An arginine at the very end of the target chain puts a positive charge at the edge of a binding site otherwise built largely from short strands, glycine-containing loops and aliphatic side chains. The target is a hexapeptide transferase (a six repeat-containing protein) from Flavobacteriaceae, and the binder is a nanobody. All structures and binding outcomes described here are computed, and none has been measured.

Target sequence: MISKVRETLWHIISAYKIFVMNKIYGMHVDPSAKVSFKAKLDKSINPKGIYIGKYSRVLYQSVILAHDYSRALKVDTIIKNNCIIGIRAIIMPGITVHEHSVVASGSVVTKDVPPHCIVAGNPARVVKEGISVSNEGQIIR

Starting nanobody: QVQLQESGGGLVQAGGSLRLSCAASGNIYSSDYMGWYRQAPGKEREFVAAITDDGNTAYADSVKGRFTISRDNAKNTVYLQMNSLKPEDTAVYYCASILGVYWGQGTQVTVSS

Co-folded model of the target and the binder:
Amino acid sequence: MISKVRETLWHIISAYKIFVMNKIYGMHVDPSAKVSFKAKLDKSINPKGIYIGKYSRVLYQSVILAHDYSRALKVDTIIKNNCIIGIRAIIMPGITVHEHSVVASGSVVTKDVPPHCIVAGNPARVVKEGISVSNEGQIIR
Amino acid sequence: QVQLQESGGGLVQAGGSLRLSCAASGNIYSSDYMGWYRQAPGKEREFVAAITDDGNTAYADSVKGRFTISRDNAKNTVYLQMNSLKPEDTAVYYCASILGVYWGQGTQVTVSS
Repeated sequence: MISKVRETLWHIISAYKIFVMNKIYGMHVDPSAKVSFKAKLDKSINPKGIYIGKYSRVLYQSVILAHDYSRALKVDTIIKNNCIIGIRAIIMPGITVHEHSVVASGSVVTKDVPPHCIVAGNPARVVKEGISVSNEGQIIR
Repeated sequence: QVQLQESGGGLVQAGGSLRLSCAASGNIYSSDYMGWYRQAPGKEREFVAAITDDGNTAYADSVKGRFTISRDNAKNTVYLQMNSLKPEDTAVYYCASILGVYWGQGTQVTVSS
């Protein structure tokens, strides 16, 4: 009972946050996505370039950029469905993270991430293929 | 829940070697993908190395060729072999799940010049 009340409150707060991201900042965040309050999204320069798909998770202090600082260019940075962006990972501008892929904690993603894989490192590279991510955020091999 | 315990840190002269250990317990699914991270004084925590359940590895460029991550699945333990240590490698080293949800308490590595 207490855990059900806490879960319900968390869902309400999450839905409000996604509403603000979409309606106030103009982001494209699916309602089923889970975005940490501490994730650093491009709110001031090009929030409209941020896309986060169904069941994707953007974890604590990860960074998603949607502008190319060197030329002040605005680009789309796309996290497709069922992805996990690990704690403190950085997604560089213009990157697509394809479906069912995982970005390891602390990684710096400088190239598109293929579907169904785990990438790790700085710069990130594919370290595992053939995985999926459940709607509940569990990595399935 | 996964619980992580690092060991093997210490003081070593430049050019020396250390081997860090990380014993993992709890949900084995979460411990399948593990990594090492480090934090030097006044700096942010940074990626060092990661290993998958089937032994694939990734490294930060700053440690590639000097550090080797490995695992012993029977002991549910991940290792970091650190060779050719430099003063710049001085940091608290943390073992973590590769999503960064579970962290150990850290072990100090100090490399003297």

Residues are numbered sequentially along each chain, not by an antibody scheme. The terminal arginine is the target's Arg141, and in the starting complex it meets the binder's Asp32 and Tyr33 in CDR1 and Asp53 in CDR2. CDR2 also runs along the target's Arg125, Val127 and Lys128. In CDR3, Ile98 and Leu99 rest on the target's Ala104 and Ile84, while framework residues Tyr37 and Phe47 cover the target loops around Ser105 and Gly121.

The first design carries Y33Q+T52S, in CDR1 and CDR2, and ranks worse than the start. Beforehand, the binder's Tyr33 lies against the target's Ile118 and Arg141 and hydrogen-bonds to that arginine, while Thr52 touches the target's Val127. The variant has no reliably predicted binding position, so its contacts are unknown. Glutamine gives up an aromatic ring and serine a methyl group. Lost nonpolar surface is thus a possible cause, but the effect cannot be assigned to either substitution.

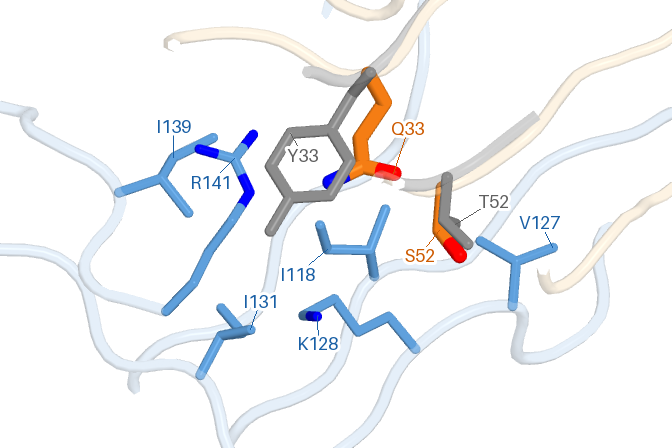
Y33Q+T52S is shown near Ile118, Val127 and Arg141, with old side chains in gray, new ones in orange and target residues in blue. The close-ups each come from a single predicted structure, whose polar contacts are dashed; a bond that most other predictions lack is treated as absent in the text.

With I98Y in CDR3, the nanobody is expected to be a far weaker binder than the start. Its Ile98 sits on the target's Ala104 and makes a main-chain hydrogen bond with the backbone of Ser105. The tyrosine version cannot be placed with confidence. Where two backbones come this close, side-chain room is often limited, and a long, rigid ring may simply not fit.

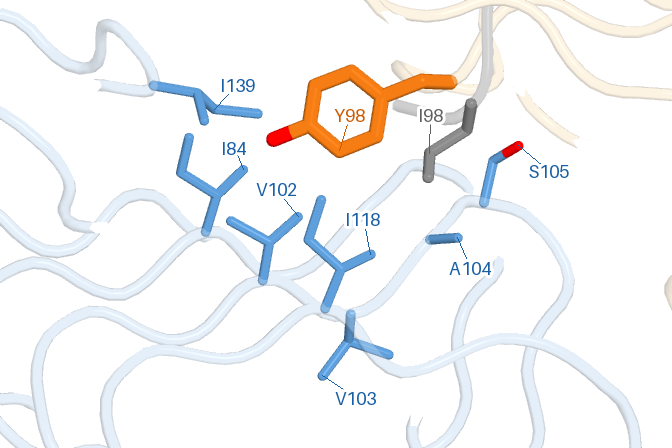
I98Y is shown among target residues including Val102, Ala104, Ser105 and Ile118.

Next door, L99F also ranks worse than the start. The binder's Leu99 leans on the target's Ile84 and pairs its backbone with that of Ile87, whereas phenylalanine yields no dependable complex. Both side chains are hydrophobic, which suggests that size and shape matter here as well.

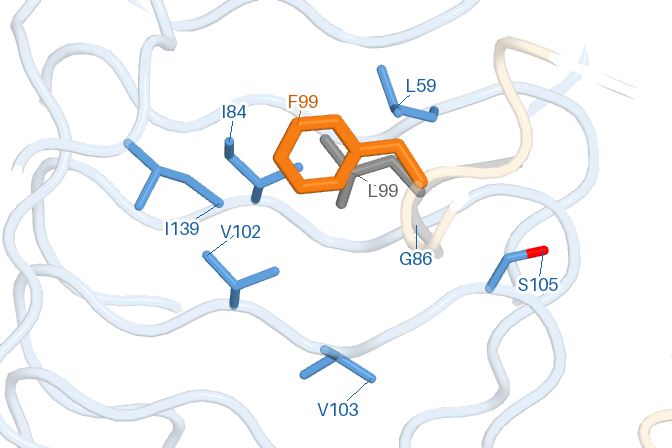
L99F is shown with nearby target residues, including Leu59, Ile84 and Val102.

D54L, in CDR2, gives a design expected to be a weaker binder than the start. The binder's Asp54 forms a salt bridge with the target's Lys128. The variant's binding arrangement is uncertain, but leucine has no charge to offer the lysine, and losing that attraction is a reasonable explanation.

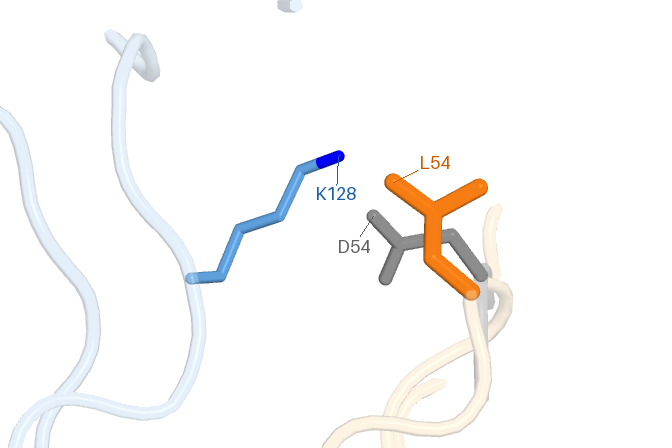
D54L is shown beside the target's Lys128.

Y33F leaves the ranking about where it was. Removing the hydroxyl from this CDR1 residue removes its hydrogen bond to the target's Arg141, but the ring still contacts Ile118 and Arg141 and now reaches Lys128. Either the hydrogen bond is worth little or the new contact offsets it. The starting nanobody remains the best design so far.

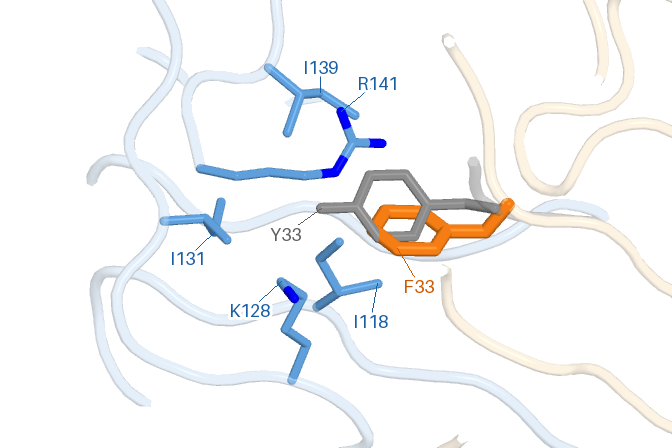
Y33F is shown with target residues including Ile118, Lys128 and Arg141.

Elsewhere in CDR1, Y29H ranks better than the start. The binder's Tyr29 rests against the target's Ile139, whereas His29 only grazes Arg141, and the binder's Tyr33 loses both its hydrogen bond and its packing with that arginine. Histidine is smaller and more polar, which might suit the edge of an interface, but the contacts do not explain the gain. Y29H is carried forward.

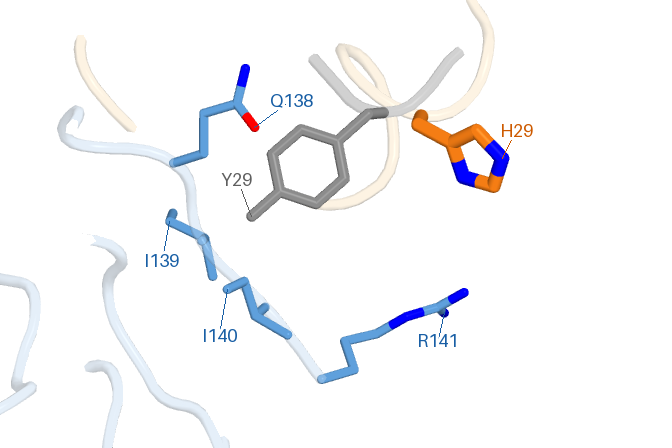
Y29H is shown near the target's Gln138, Ile139, Ile140 and Arg141.

Adding T52S+I98N produces a design that ranks far worse than the best design so far. The binder's Thr52 and Ile98 ordinarily cover the target's Val127 and Ala104, and after the change no trustworthy arrangement emerges. Both substitutions remove nonpolar surface, and asparagine brings an amide that is costly to bury without partners. The result fits the sensitivity of position 98 seen with tyrosine, although serine may share the responsibility.

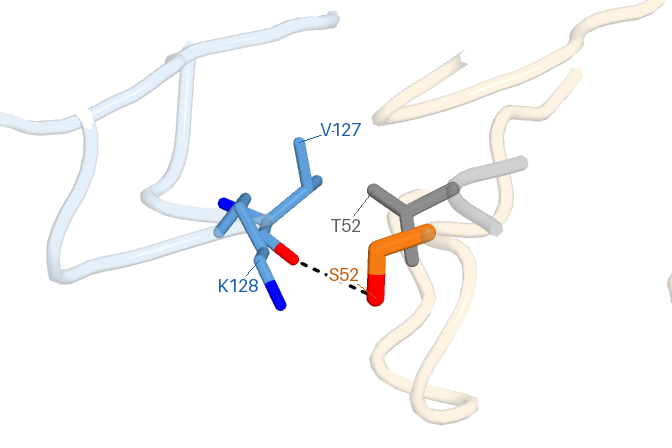
The T52S substitution is shown beside the target's Val127 and Lys128.

H29F is expected to make a weaker binder than the best design so far. The light touch of histidine on the target's Arg141 gives way to no persistent contact, and the binder's Phe47 comes off the target's Gly106. Both tyrosine and phenylalanine now rank below histidine, suggesting that a larger, more hydrophobic ring is of no use at this CDR1 position.

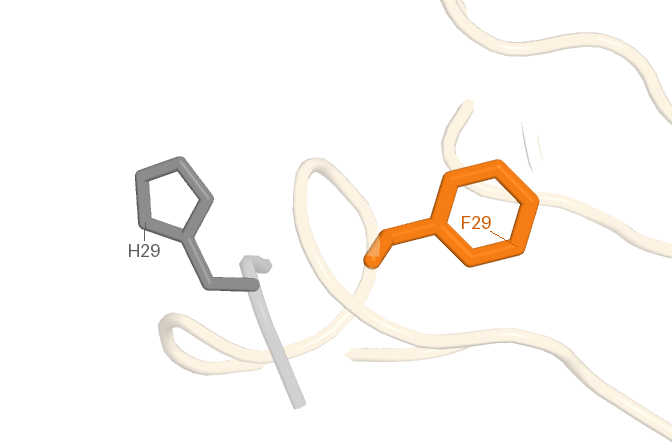
H29F is shown with the old binder laid onto the new pose and no target residue close enough to be drawn.

The Y33L design ranks about level with the best design so far. The binder's residue 33 trades contact with the target's Ile118 for contact with Val127, and the binder's Ile98 takes up Ile118 instead. Meanwhile, the salt bridge from Asp54 to the target's Lys128 disappears. These shifts may roughly cancel, and an aromatic ring seems dispensable at position 33. Tyrosine is retained.

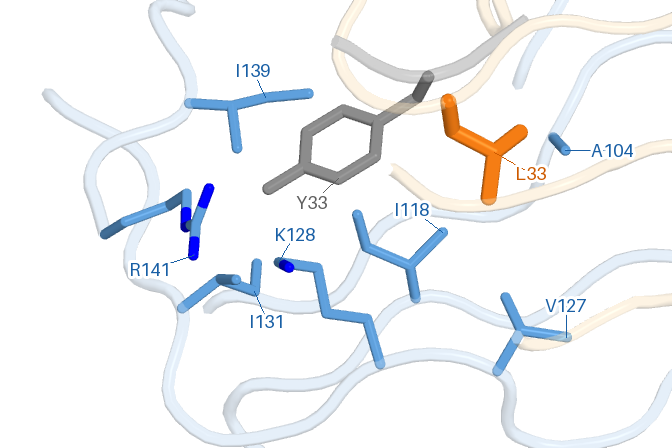
Y33L is shown among target residues including Ile118, Val127 and Lys128.

Y33Q+Y59L, in CDR1 and CDR2, ranks worse. Gln33 keeps the contact with the target's Ile118, but Leu59 holds on to nothing, where Tyr59 brushed the target's Gly121 and Asn122. The binder also loses the salt bridges from Asp32 to the target's Arg141 and from Asp54 to Lys128, along with the backbone hydrogen bond between its Asp61 and the target's Asn122. Such scattered losses suggest a general loosening, which either substitution could cause.

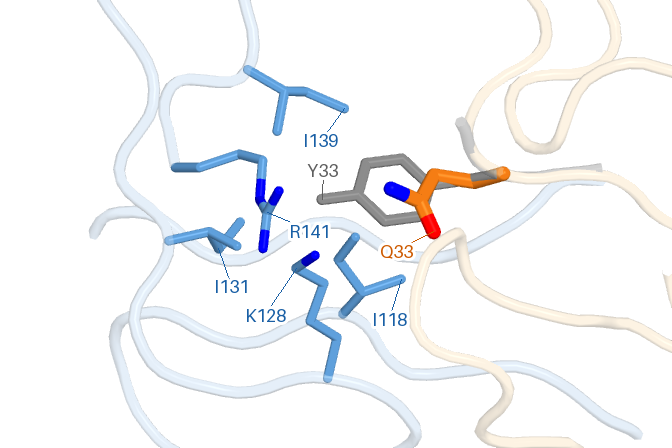
The Y33Q substitution is shown near target residues including Ile118, Lys128 and Arg141.

With Y59W alone, the nanobody is expected to be a stronger binder than the best design so far. In place of tyrosine's glancing contact with the target's Gly121 and Asn122, tryptophan lies against Arg125. A broad, electron-rich indole is a good partner for both the aliphatic stem and the flat, charged tip of arginine, and this plausibly accounts for the gain. Y59W joins Y29H in the best design so far.

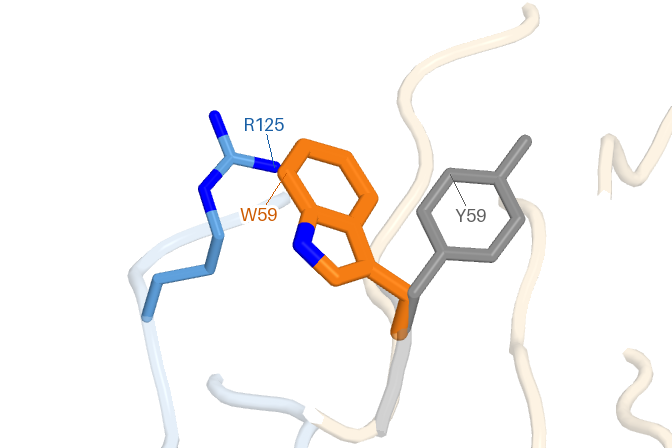
Y59W is shown next to the target's Arg125.

On this background, L99F ranks far worse. Once again, the binder's Leu99 contacts the target's Ile84 and hydrogen-bonds to the backbone of Ile87, while the phenylalanine variant has no convincing placement. A loss on two backgrounds strengthens the inference that this CDR3 position accommodates a branched aliphatic chain better than a flat ring.

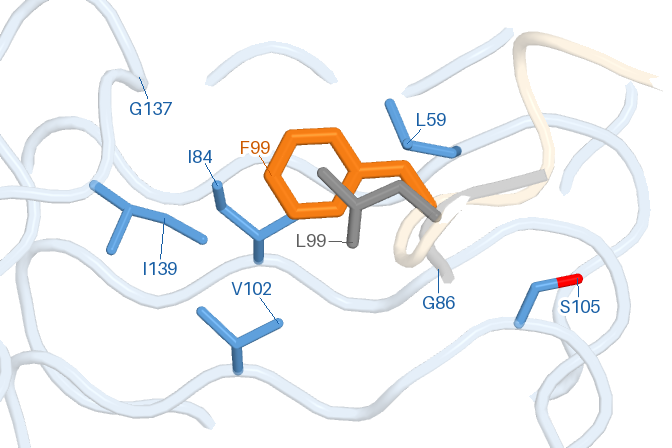
L99F is shown among target residues including Leu59, Ile84, Gly86 and Val102.

H29Y+A58S restores the original CDR1 tyrosine and adds a hydroxyl in CDR2, and the result is expected to be a far weaker binder than the best design so far. Neither histidine nor tyrosine at position 29 has a lasting target contact in this comparison. The binder's Ala58 touches the target's Ala120 and Arg125, whereas Ser58 keeps only Ala120 and hydrogen-bonds to its backbone. In CDR1, Asp32 loses its salt bridge to the target's Arg141, and Tyr33 loses contact with the target's Ile139. The location of these losses casts suspicion on H29Y, though the pair cannot be separated here.

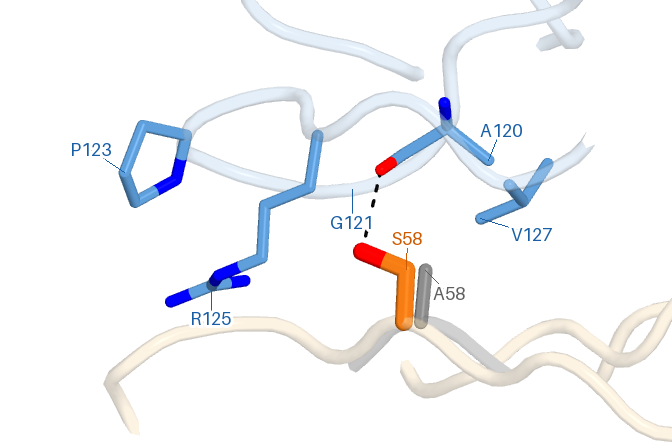
The A58S substitution is shown with target residues including Ala120, Gly121 and Arg125.

T57F+A58S, both in CDR2, ranks better than the best design so far. Position 57 gives up its backbone hydrogen bond to the target's Arg125, and the new phenylalanine merely skims Val127. Ser58, however, keeps alanine's contacts with the target's Ala120 and Arg125 and adds hydrogen bonds to the Ala120 backbone and to Arg125. The binder's Trp59 gains a backbone hydrogen bond to the same arginine, and its Asp32 settles against the target's Arg141, although its Tyr33 and Phe47 let go of Ile139 and Gly106, respectively.

A richer polar network around Arg125 is a plausible reason, but neither substitution is tried alone, so the credit belongs to the pair. Ser58 also bonds to Ala120 in the previous design, which shows that a new hydrogen bond does not by itself decide the outcome. Both substitutions are kept.

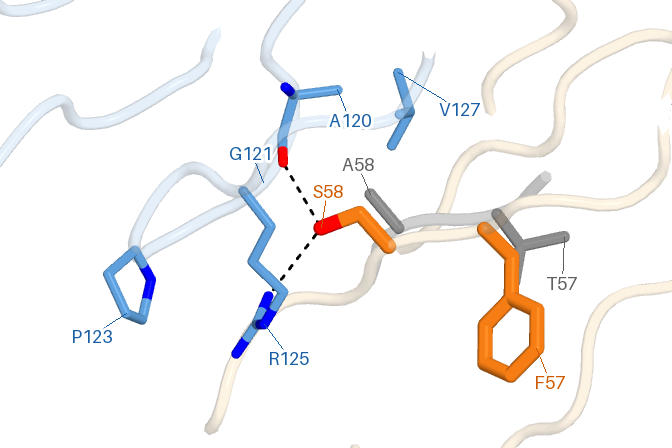
T57F+A58S is shown with target residues including Ala120, Arg125 and Val127.

G100N, in CDR3, is expected to give a weaker binder than the best design so far. The binder's Gly100 makes only faint contact with the target's Ile87 and Ser105, while asparagine presses on Ser105. The binder's Ile98 gains a backbone hydrogen bond to that serine and its Phe47 regains the target's Gly106, but Leu99 loses its main-chain bond with the target's Ile87. Glycine's small size and flexibility may be what permits that pairing, which appears to outweigh the added contacts. Glycine stays.

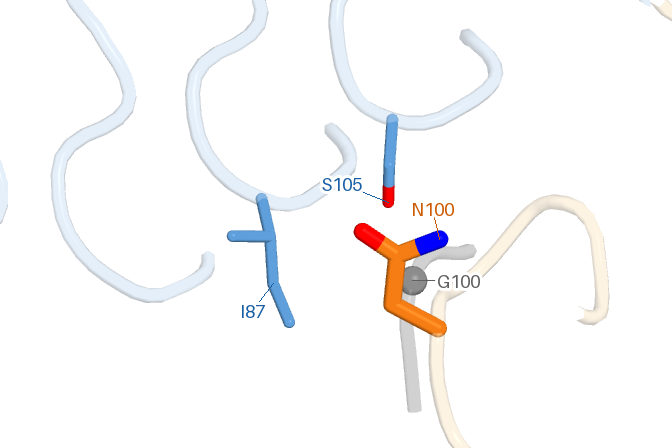
G100N is shown beside the target's Ile87 and Ser105.

The best design overall carries Y29H+T57F+A58S+Y59W. It ranks far better than the start, and its interface is predicted with confidence.

Final nanobody: QVQLQESGGGLVQAGGSLRLSCAASGNIHSSDYMGWYRQAPGKEREFVAAITDDGNFSWADSVKGRFTISRDNAKNTVYLQMNSLKPEDTAVYYCASILGVYWGQGTQVTVSS

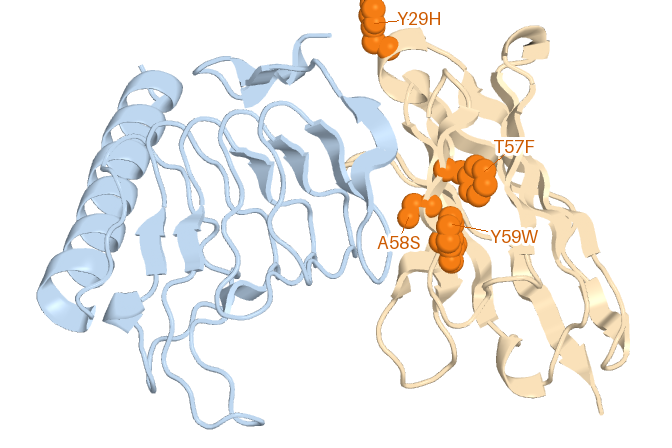
The whole final complex is shown with the target in pale blue, the binder in pale orange and the side chains that differ from the start as orange spheres.

Against this target, the predictions favor a CDR3 that lies backbone to backbone with the target's Ser105 and Ile87. That means branched aliphatic side chains at binder positions 98 and 99, with isoleucine over the target's Ala104 and Ile118 and leucine over Ile84, followed by glycine at 100. Tyrosine at 98, phenylalanine at 99 and asparagine at 100 are all disfavored, as is T52S+I98N.

In CDR2, they favor tryptophan at 59 against the target's Arg125, the Phe57 and Ser58 pair with its small hydroxyl-bearing side chain at the target's Ala120, and aspartate over leucine at 54, near the target's Lys128. The binder's Thr52 and Asn56 cover the target's Val127, and its Asp53 supplies the final salt bridge to Lys128. Framework residues Tyr37, Phe47 and Asp61 also make contact, though no design tests them.

In CDR1, the preferred residue at 29 is histidine, which in the final model joins Asp32 on the target's terminal Arg141, and the larger tyrosine and phenylalanine are best avoided there. Binder position 33 is more forgiving: tyrosine, phenylalanine and leucine rank about alike, while glutamine appears only in paired substitutions that rank worse.